# Shaping a nanobody against a bacterial SCP2 domain

The target, a bacterial SCP2 domain-containing protein: MKLSFLLFVLFLKLSRAARTHTAFKNYIGTVQLRILIKTADNRWGRVFIFDQGRVLSKSGADHPFDAALVWSDPNTAFKVMLAGTDEATFAAAAGGKVKVEGMAYYIQWFNDAVKLIM

The starting binder, a 121-residue nanobody: EVQLVESGGGLVQPGGSLRLSCAASGRTFGVLMIGWFRQAPGKGRELVASIQNFSGYTYYPDSVEGRFTISRDNAKRMVYLQMNSLRAEDTAVYYCAASAISPSQYLEVYWGQGTQVTVSS

The site includes a target helix bearing acidic Asp86 and Glu87 and hydrophobic Phe90, Ala93 and Ala94, followed by a short strand and another helix. Initially, binder Met33, Phe37, Leu47, Ser50 and Ser99 surround target Phe90.

All structures and binding effects here are computed predictions, not experimental measurements. Numbering is sequential along each chain, without an antibody scheme, and residues belong to the binder unless marked as the target's. Each trial modifies the parent, the best design so far.

## Trial 1: M33P/Q52D/Y59W/L107W

Met33 touches target Asp86, Glu87 and Phe90, while Gln52 hydrogen-bonds to target Asp86. Tyr59 meets target Glu87, and Leu107 target Ala93.

These swaps are predicted to diminish binding. No reliable pose emerges, but placing an aspartate beside target Asp86 plausibly turns a hydrogen bond into charge repulsion.

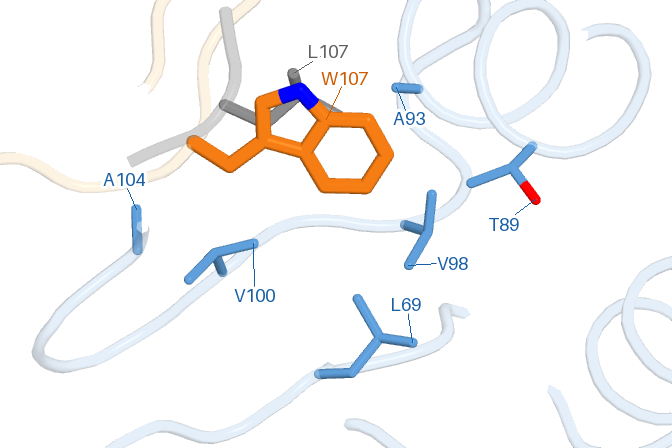
L107W, with the old side chain gray, the new one orange, and target residues including Ala93 and Val98 blue. Each close-up shows one of several predicted models, with close polar atoms joined by dashes; some don't hold up in repeat predictions, and the text doesn't count them.

## Trial 2: G30E/S99I

Gly30 in CDR1 has no lasting target contact, and Ser99 in CDR3 lies against target Phe90.

The pair is predicted to boost binding greatly and becomes the parent. Glu30 finds no steady partner, whereas Ile99 spans target Thr89, Phe90 and Ala93. The pose shifts, bringing Leu32 to target Gln108 and drawing Phe37 off target Ala91 and Ala94. Better hydrophobic packing by isoleucine is the likely reason, though neither swap is tested alone.

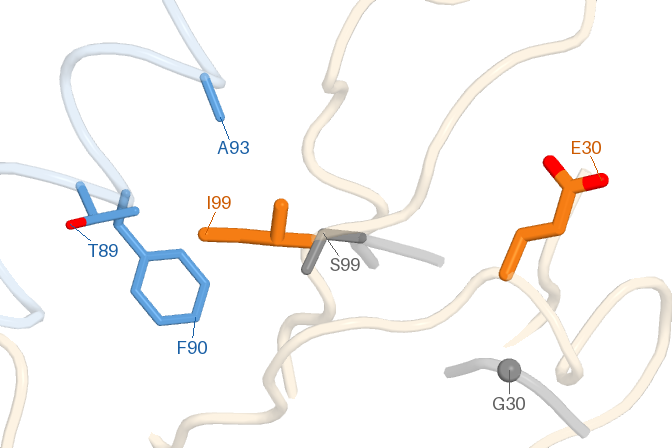
G30E/S99I, with target Thr89, Phe90 and Ala93.

## Trial 3: Y57P/Y59L/Y106H/L107K

Tyr57, Tyr59 and Tyr106 touch target Lys115, Asp86 and Lys99, respectively. Leu107 rests on target Ala93 and Val98, pairing its backbone with the latter.

Predicted binding diminishes sharply, leaving no dependable pose. Lysine may bring charge into a nonpolar patch, and proline may distort CDR2.

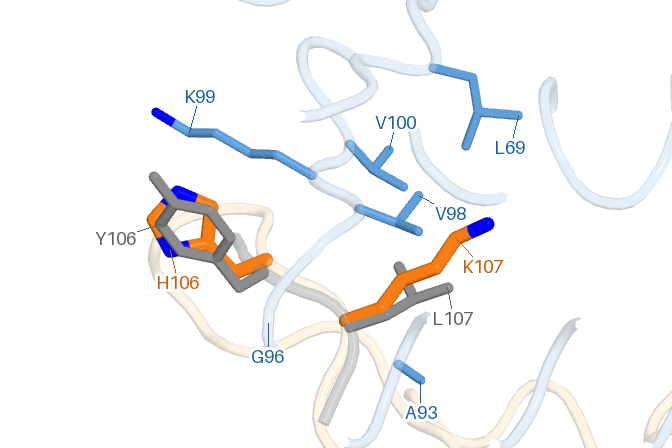
Y106H/L107K laid onto the parent's pose, with target Ala93, Val98 and Lys99.

## Trial 4: M33I/S50Y/S55H/V109F

Met33 contacts target Asp86, Thr89 and Phe90. Ser50 and Ser55 hydrogen-bond to target Asp86 and Asp112, respectively, and Val109 covers target Phe90, Ala93 and Ala94.

The set is predicted to diminish binding greatly. Its pose is uncertain, but aromatic rings at 50 and 109 could crowd a helix that smaller residues already reach.

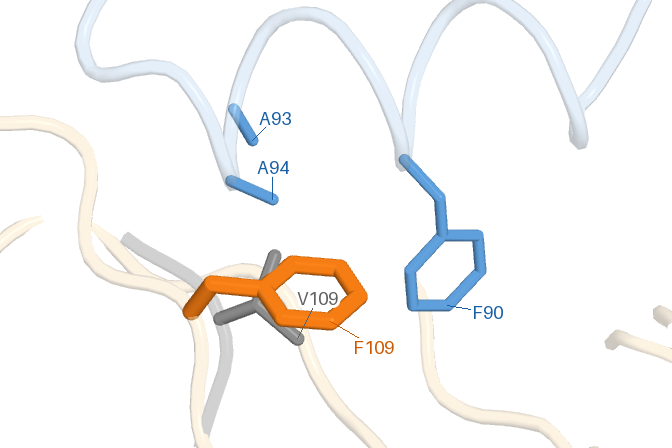
V109F laid onto the parent's pose, with target Phe90, Ala93 and Ala94.

## Trial 5: L32Q/A97V

Leu32 in CDR1 leans on target Gln108, while Ala97 at the base of CDR3 grazes target Phe90.

Binding is expected to diminish steeply, and the binder cannot be placed reliably. Valine may be too bulky here, or glutamine may weaken the packing that leucine supplies.

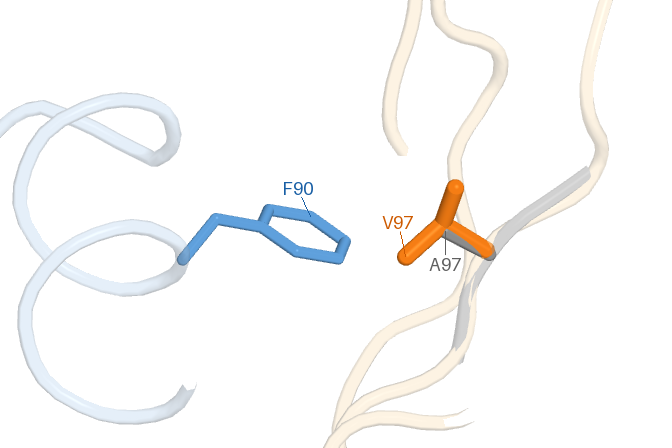
A97V laid onto the parent's pose, with target Phe90.

## Trial 6: Y106W/V109Y

In CDR3, Tyr106 lies along target Lys99, and Val109 sits on target Phe90, Ala93 and Ala94.

Enlarging both is predicted to diminish binding severely, with no trustworthy pose. As in trial 4, an aromatic at 109 accompanies the loss, suggesting limited room against the helix.

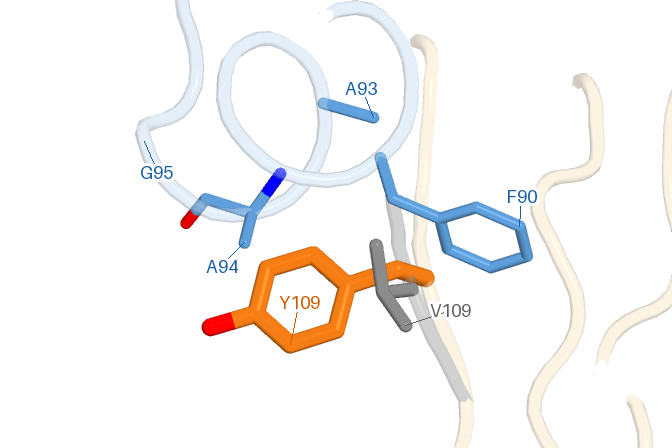
V109Y laid onto the parent's pose, with target Phe90, Ala93 and Ala94.

## Trial 7: S55H/Y57I

In CDR2, Ser55 hydrogen-bonds to target Asp112, and Tyr57 touches target Lys115.

Predicted binding is essentially unchanged, so the parent stays. His55 still bonds to target Asp112 and also reaches target Tyr27, while Ile57 keeps the lysine contact. Both apparently cover the old roles, and the extra contact brings no evident benefit.

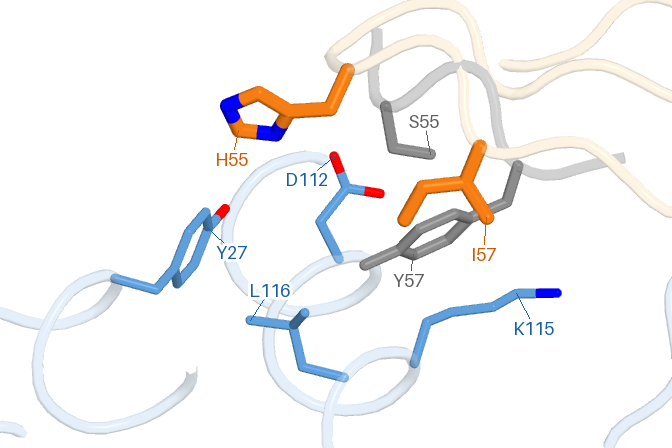
S55H/Y57I, with target Tyr27, Asp112 and Lys115.

## Trial 8: T28N/N53Q/Y57F/Y106N

Thr28 and Asn53 lack steady target contacts. Tyr57 meets target Lys115, and Tyr106 target Lys99.

Together the swaps are predicted to diminish binding greatly. Both lysine contacts persist, although neighboring Gln105 loses target Lys99. Asparagine may cover the lysine's hydrocarbon stem poorly, but the contacts do not explain so large a drop.

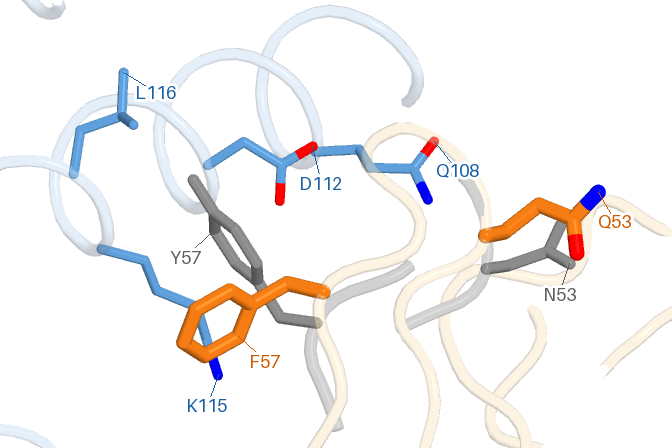
N53Q/Y57F, with target Gln108, Asp112 and Lys115.

## Trial 9: L32Y/S50A

Leu32 touches target Gln108, and Ser50 hydrogen-bonds to target Asp86.

Computed binding diminishes sharply. Tyr32 keeps its contact and adds a hydrogen bond to target Asn111, but Ala50 only touches target Asp86, and Met33 loses target Thr89. Removing the serine hydroxyl may leave a covered carboxylate short of a partner, a cost that a new bond elsewhere need not repay.

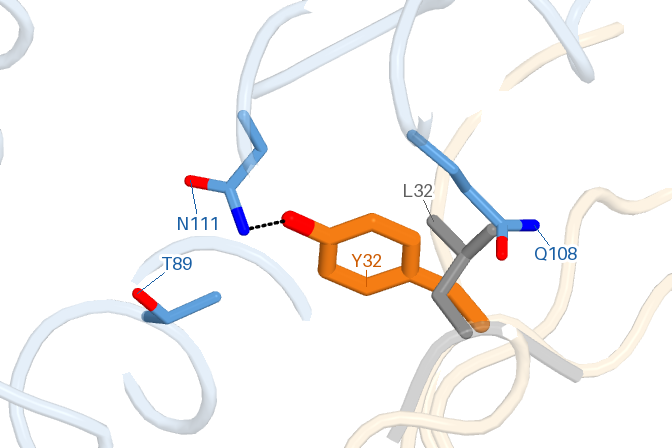
L32Y, with target Thr89, Gln108 and Asn111.

## Trial 10: I101V/Q105G

Ile101 contacts target Val100 and Ala104. Gln105 touches target Lys99 and forms a backbone hydrogen bond with target Val100.

Trimming both is predicted to boost binding, and this design becomes the parent. Val101 only brushes target Ala104, while Gly105 retains just the backbone bond. Reduced contact does not explain the gain; perhaps glycine lets CDR3 meet the strand with less strain.

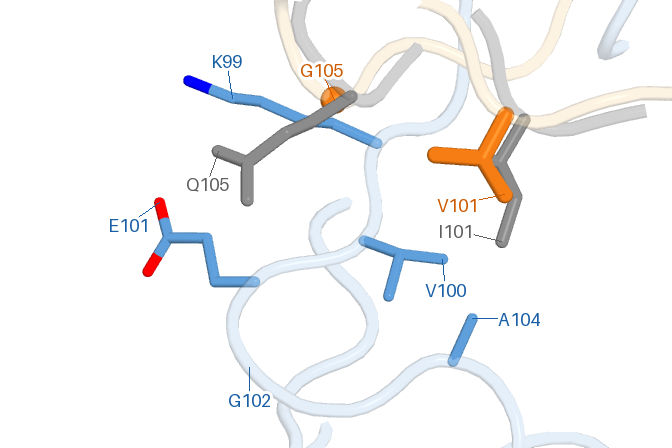
I101V/Q105G, with target Lys99, Val100 and Ala104.

## Trial 11: F54L/L107V

Phe54 rests against target Tyr105 and Gln108. Leu107 contacts target Ala93, Val98 and Val100, with a backbone bond to target Val98.

Predicted binding holds about level, and the parent is kept. Leu54 adds target Trp109 and a backbone hydrogen bond to target Gln108. Val107 preserves the strand pairing but trades target Ala93 and Val100 for target Lys99. Gains and losses may cancel.

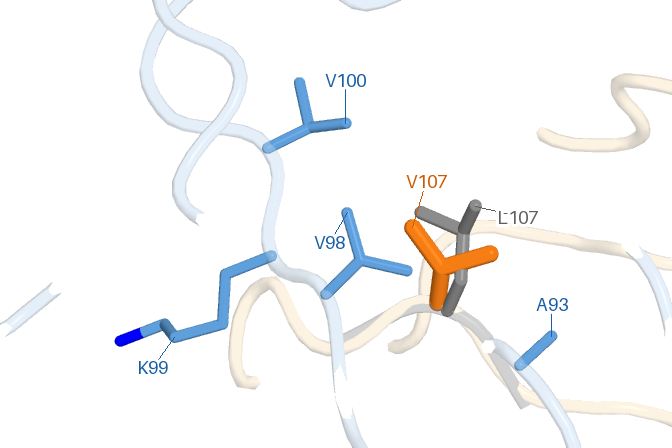
L107V, with target Ala93, Val98, Lys99 and Val100.

## Trial 12: L32Q/Y106D

Leu32 sits against target Gln108, and Tyr106 against target Lys99.

This pair is predicted to diminish binding. Gln32 adds a hydrogen bond to target Gln108, but Asp106 merely skims target Val98 and Lys99, and Leu107 loses target Ala93. Packing along this lysine seems more useful than offering it an opposite charge.

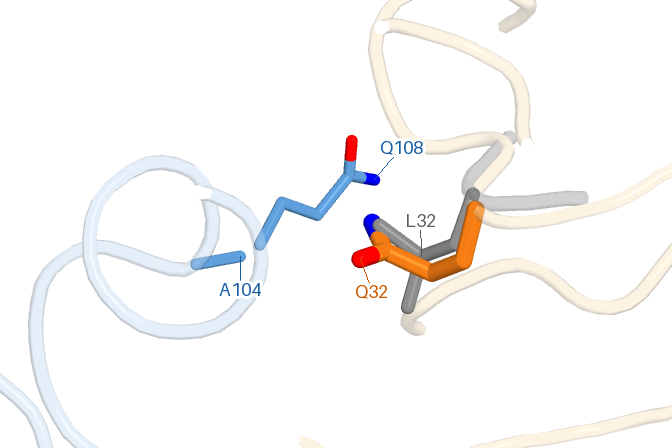
L32Q, with target Ala104 and Gln108.

## Trial 13: S50I/A98L/G105T/L107Y

Ser50 bonds to target Asp86, and Ala98 lightly touches target Phe90. Gly105 and Leu107 pair with the backbone of target Val100 and Val98, respectively.

The swaps are expected to diminish binding greatly, and no convincing pose remains. Each adds bulk, so crowding is plausible, as is a cost from losing the serine hydroxyl.

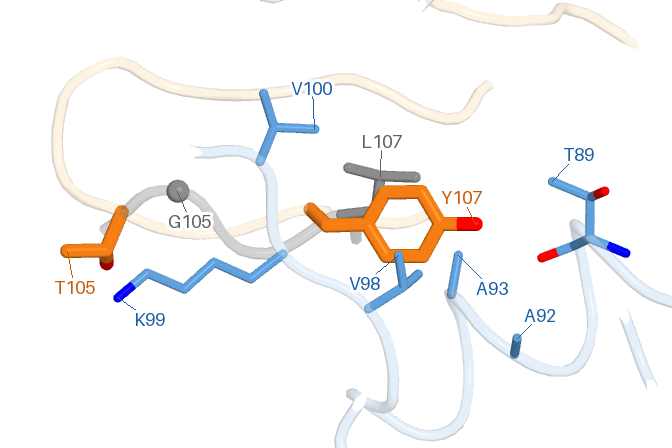
G105T/L107Y laid onto the parent's pose, with target Ala93, Val98 and Val100.

## Trial 14: S104V/G105A

Ser104 grazes target Lys99, while Gly105 makes its backbone bond to target Val100.

Modelled binding diminishes. Both contacts survive, yet Tyr59 loses its hydrogen bond and packing with target Glu87. Added bulk in CDR3 may nudge the binder enough to disturb CDR2.

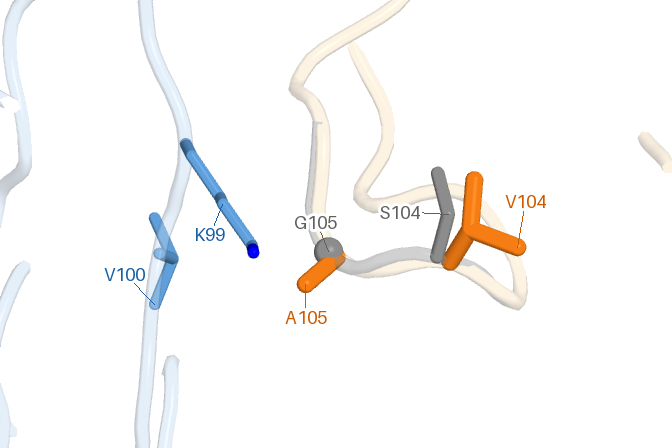
S104V/G105A, with target Lys99 and Val100.

## Trial 15: L32M/Y57L/S104D/Y106L

Leu32 touches target Gln108, and Tyr57 target Asp112 and Lys115. Tyr106 meets target Lys99, which Ser104 just reaches.

Little change in binding is predicted, so the parent stands. Met32 adds target Ile107, Leu57 keeps only target Lys115, Asp104 remains marginal, and Leu106 moves to target Gly96. Other hydrophobic residues appear acceptable at 32, 57 and 106.

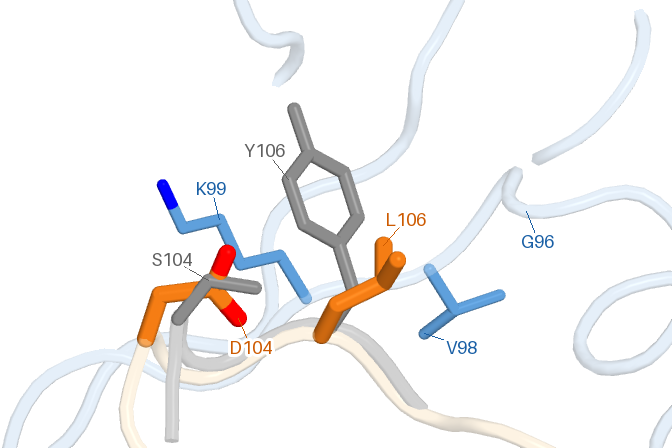
S104D/Y106L, with target Gly96, Val98 and Lys99.

## Trial 16: M33I/F54L/Y57F/S102N

Met33 covers target Asp86, Thr89 and Phe90. Phe54 meets target Tyr105 and Gln108, and Tyr57 target Asp112 and Lys115. Ser102 has no steady partner.

The combination is predicted to boost binding and becomes the parent. Ile33 and Phe57 keep the old contacts, and Asn102 stays free. Leu54 again adds target Trp109 and a backbone bond to target Gln108, while Gln52 gains target Asn111 and Lys115. CDR2 may seat more closely, but F54L gives no net gain in trial 11, so no single swap earns the credit.

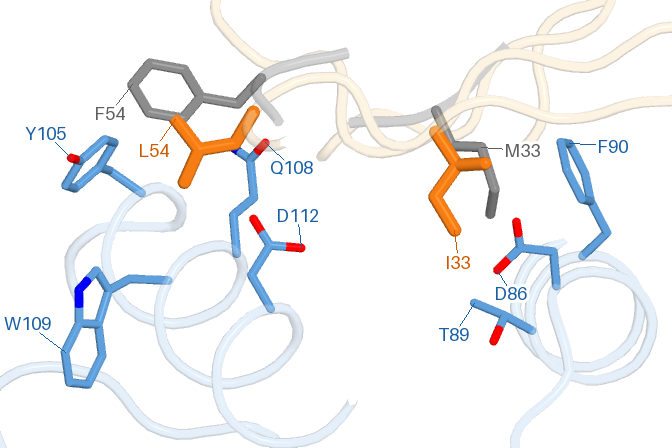
M33I/F54L, with target Asp86, Phe90, Tyr105, Gln108 and Trp109.

## Trial 17: E30R/F57Y

Glu30 makes no lasting target contact, and Phe57 lies against target Asp112 and Lys115.

Predicted binding stays about the same, and the parent remains. Neither new residue holds a steady contact, and Gln52 loses target Lys115. Tolerance of the charge reversal suggests that position 30 matters little, supporting Ile99 as the source of the gain in trial 2.

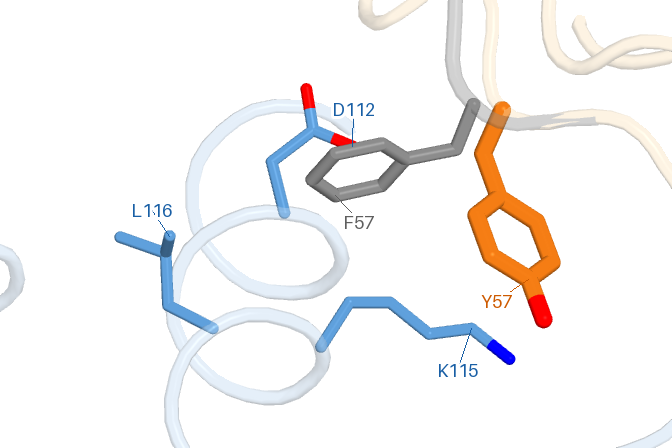
F57Y, with target Asp112, Lys115 and Leu116.

## Trial 18: S55F/F57Y/I99P/G105P

Ser55 bonds to target Asp112, and Phe57 touches target Asp112 and Lys115. Ile99 covers target Thr89, Phe90 and Ala93, while Gly105 pairs with target Val100.

Binding is predicted to diminish greatly, with no credible pose. Proline restricts the backbone and lacks an amide hydrogen, so it could disrupt both CDR3's shape and its strand pairing.

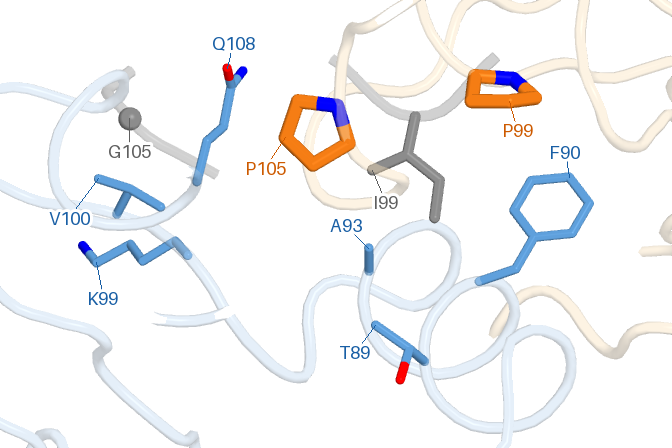
I99P/G105P, with target Thr89, Phe90, Ala93 and Val100.

## What this target wants

The best design comes from trial 16, carries G30E/M33I/F54L/Y57F/S99I/I101V/S102N/Q105G, and is predicted to bind far better than the start.

Its sequence: EVQLVESGGGLVQPGGSLRLSCAASGRTFEVLIIGWFRQAPGKGRELVASIQNLSGFTYYPDSVEGRFTISRDNAKRMVYLQMNSLRAEDTAVYYCAAIAVNPSGYLEVYWGQGTQVTVSS

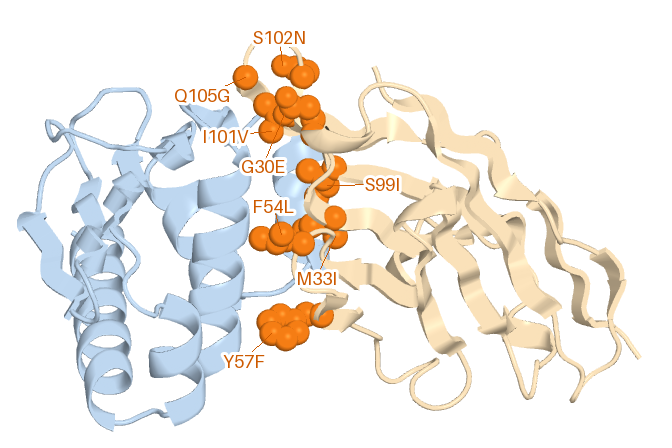
The final complex, with the target pale blue, the binder pale orange, and side chains that differ from the start as orange spheres.

The predictions favor compact hydrophobic packing around target Phe90 and Ala93: isoleucine at 99, supported by Ile33, Ala97, Val109 and framework Phe37 and Leu47. Along the strand, they favor glycine at 105 and a modest aliphatic residue at 107, whose backbones pair with target Val100 and Val98.

The target's acids are best met by hydrogen-bond donors: Ser50 and Gln52 for target Asp86, Tyr59 for target Glu87, and serine or histidine at 55 for target Asp112. Leu54 fits against target Tyr105, Gln108 and Trp109, while 32, 57 and 106 accept more than one hydrophobic side chain.

The predictions disfavor aromatics at 107 or 109, lysine at 107, replacing Ser50, short polar residues at 106, and proline at contacting loop positions. Because every trial combines swaps, these preferences remain inferences from recurring patterns.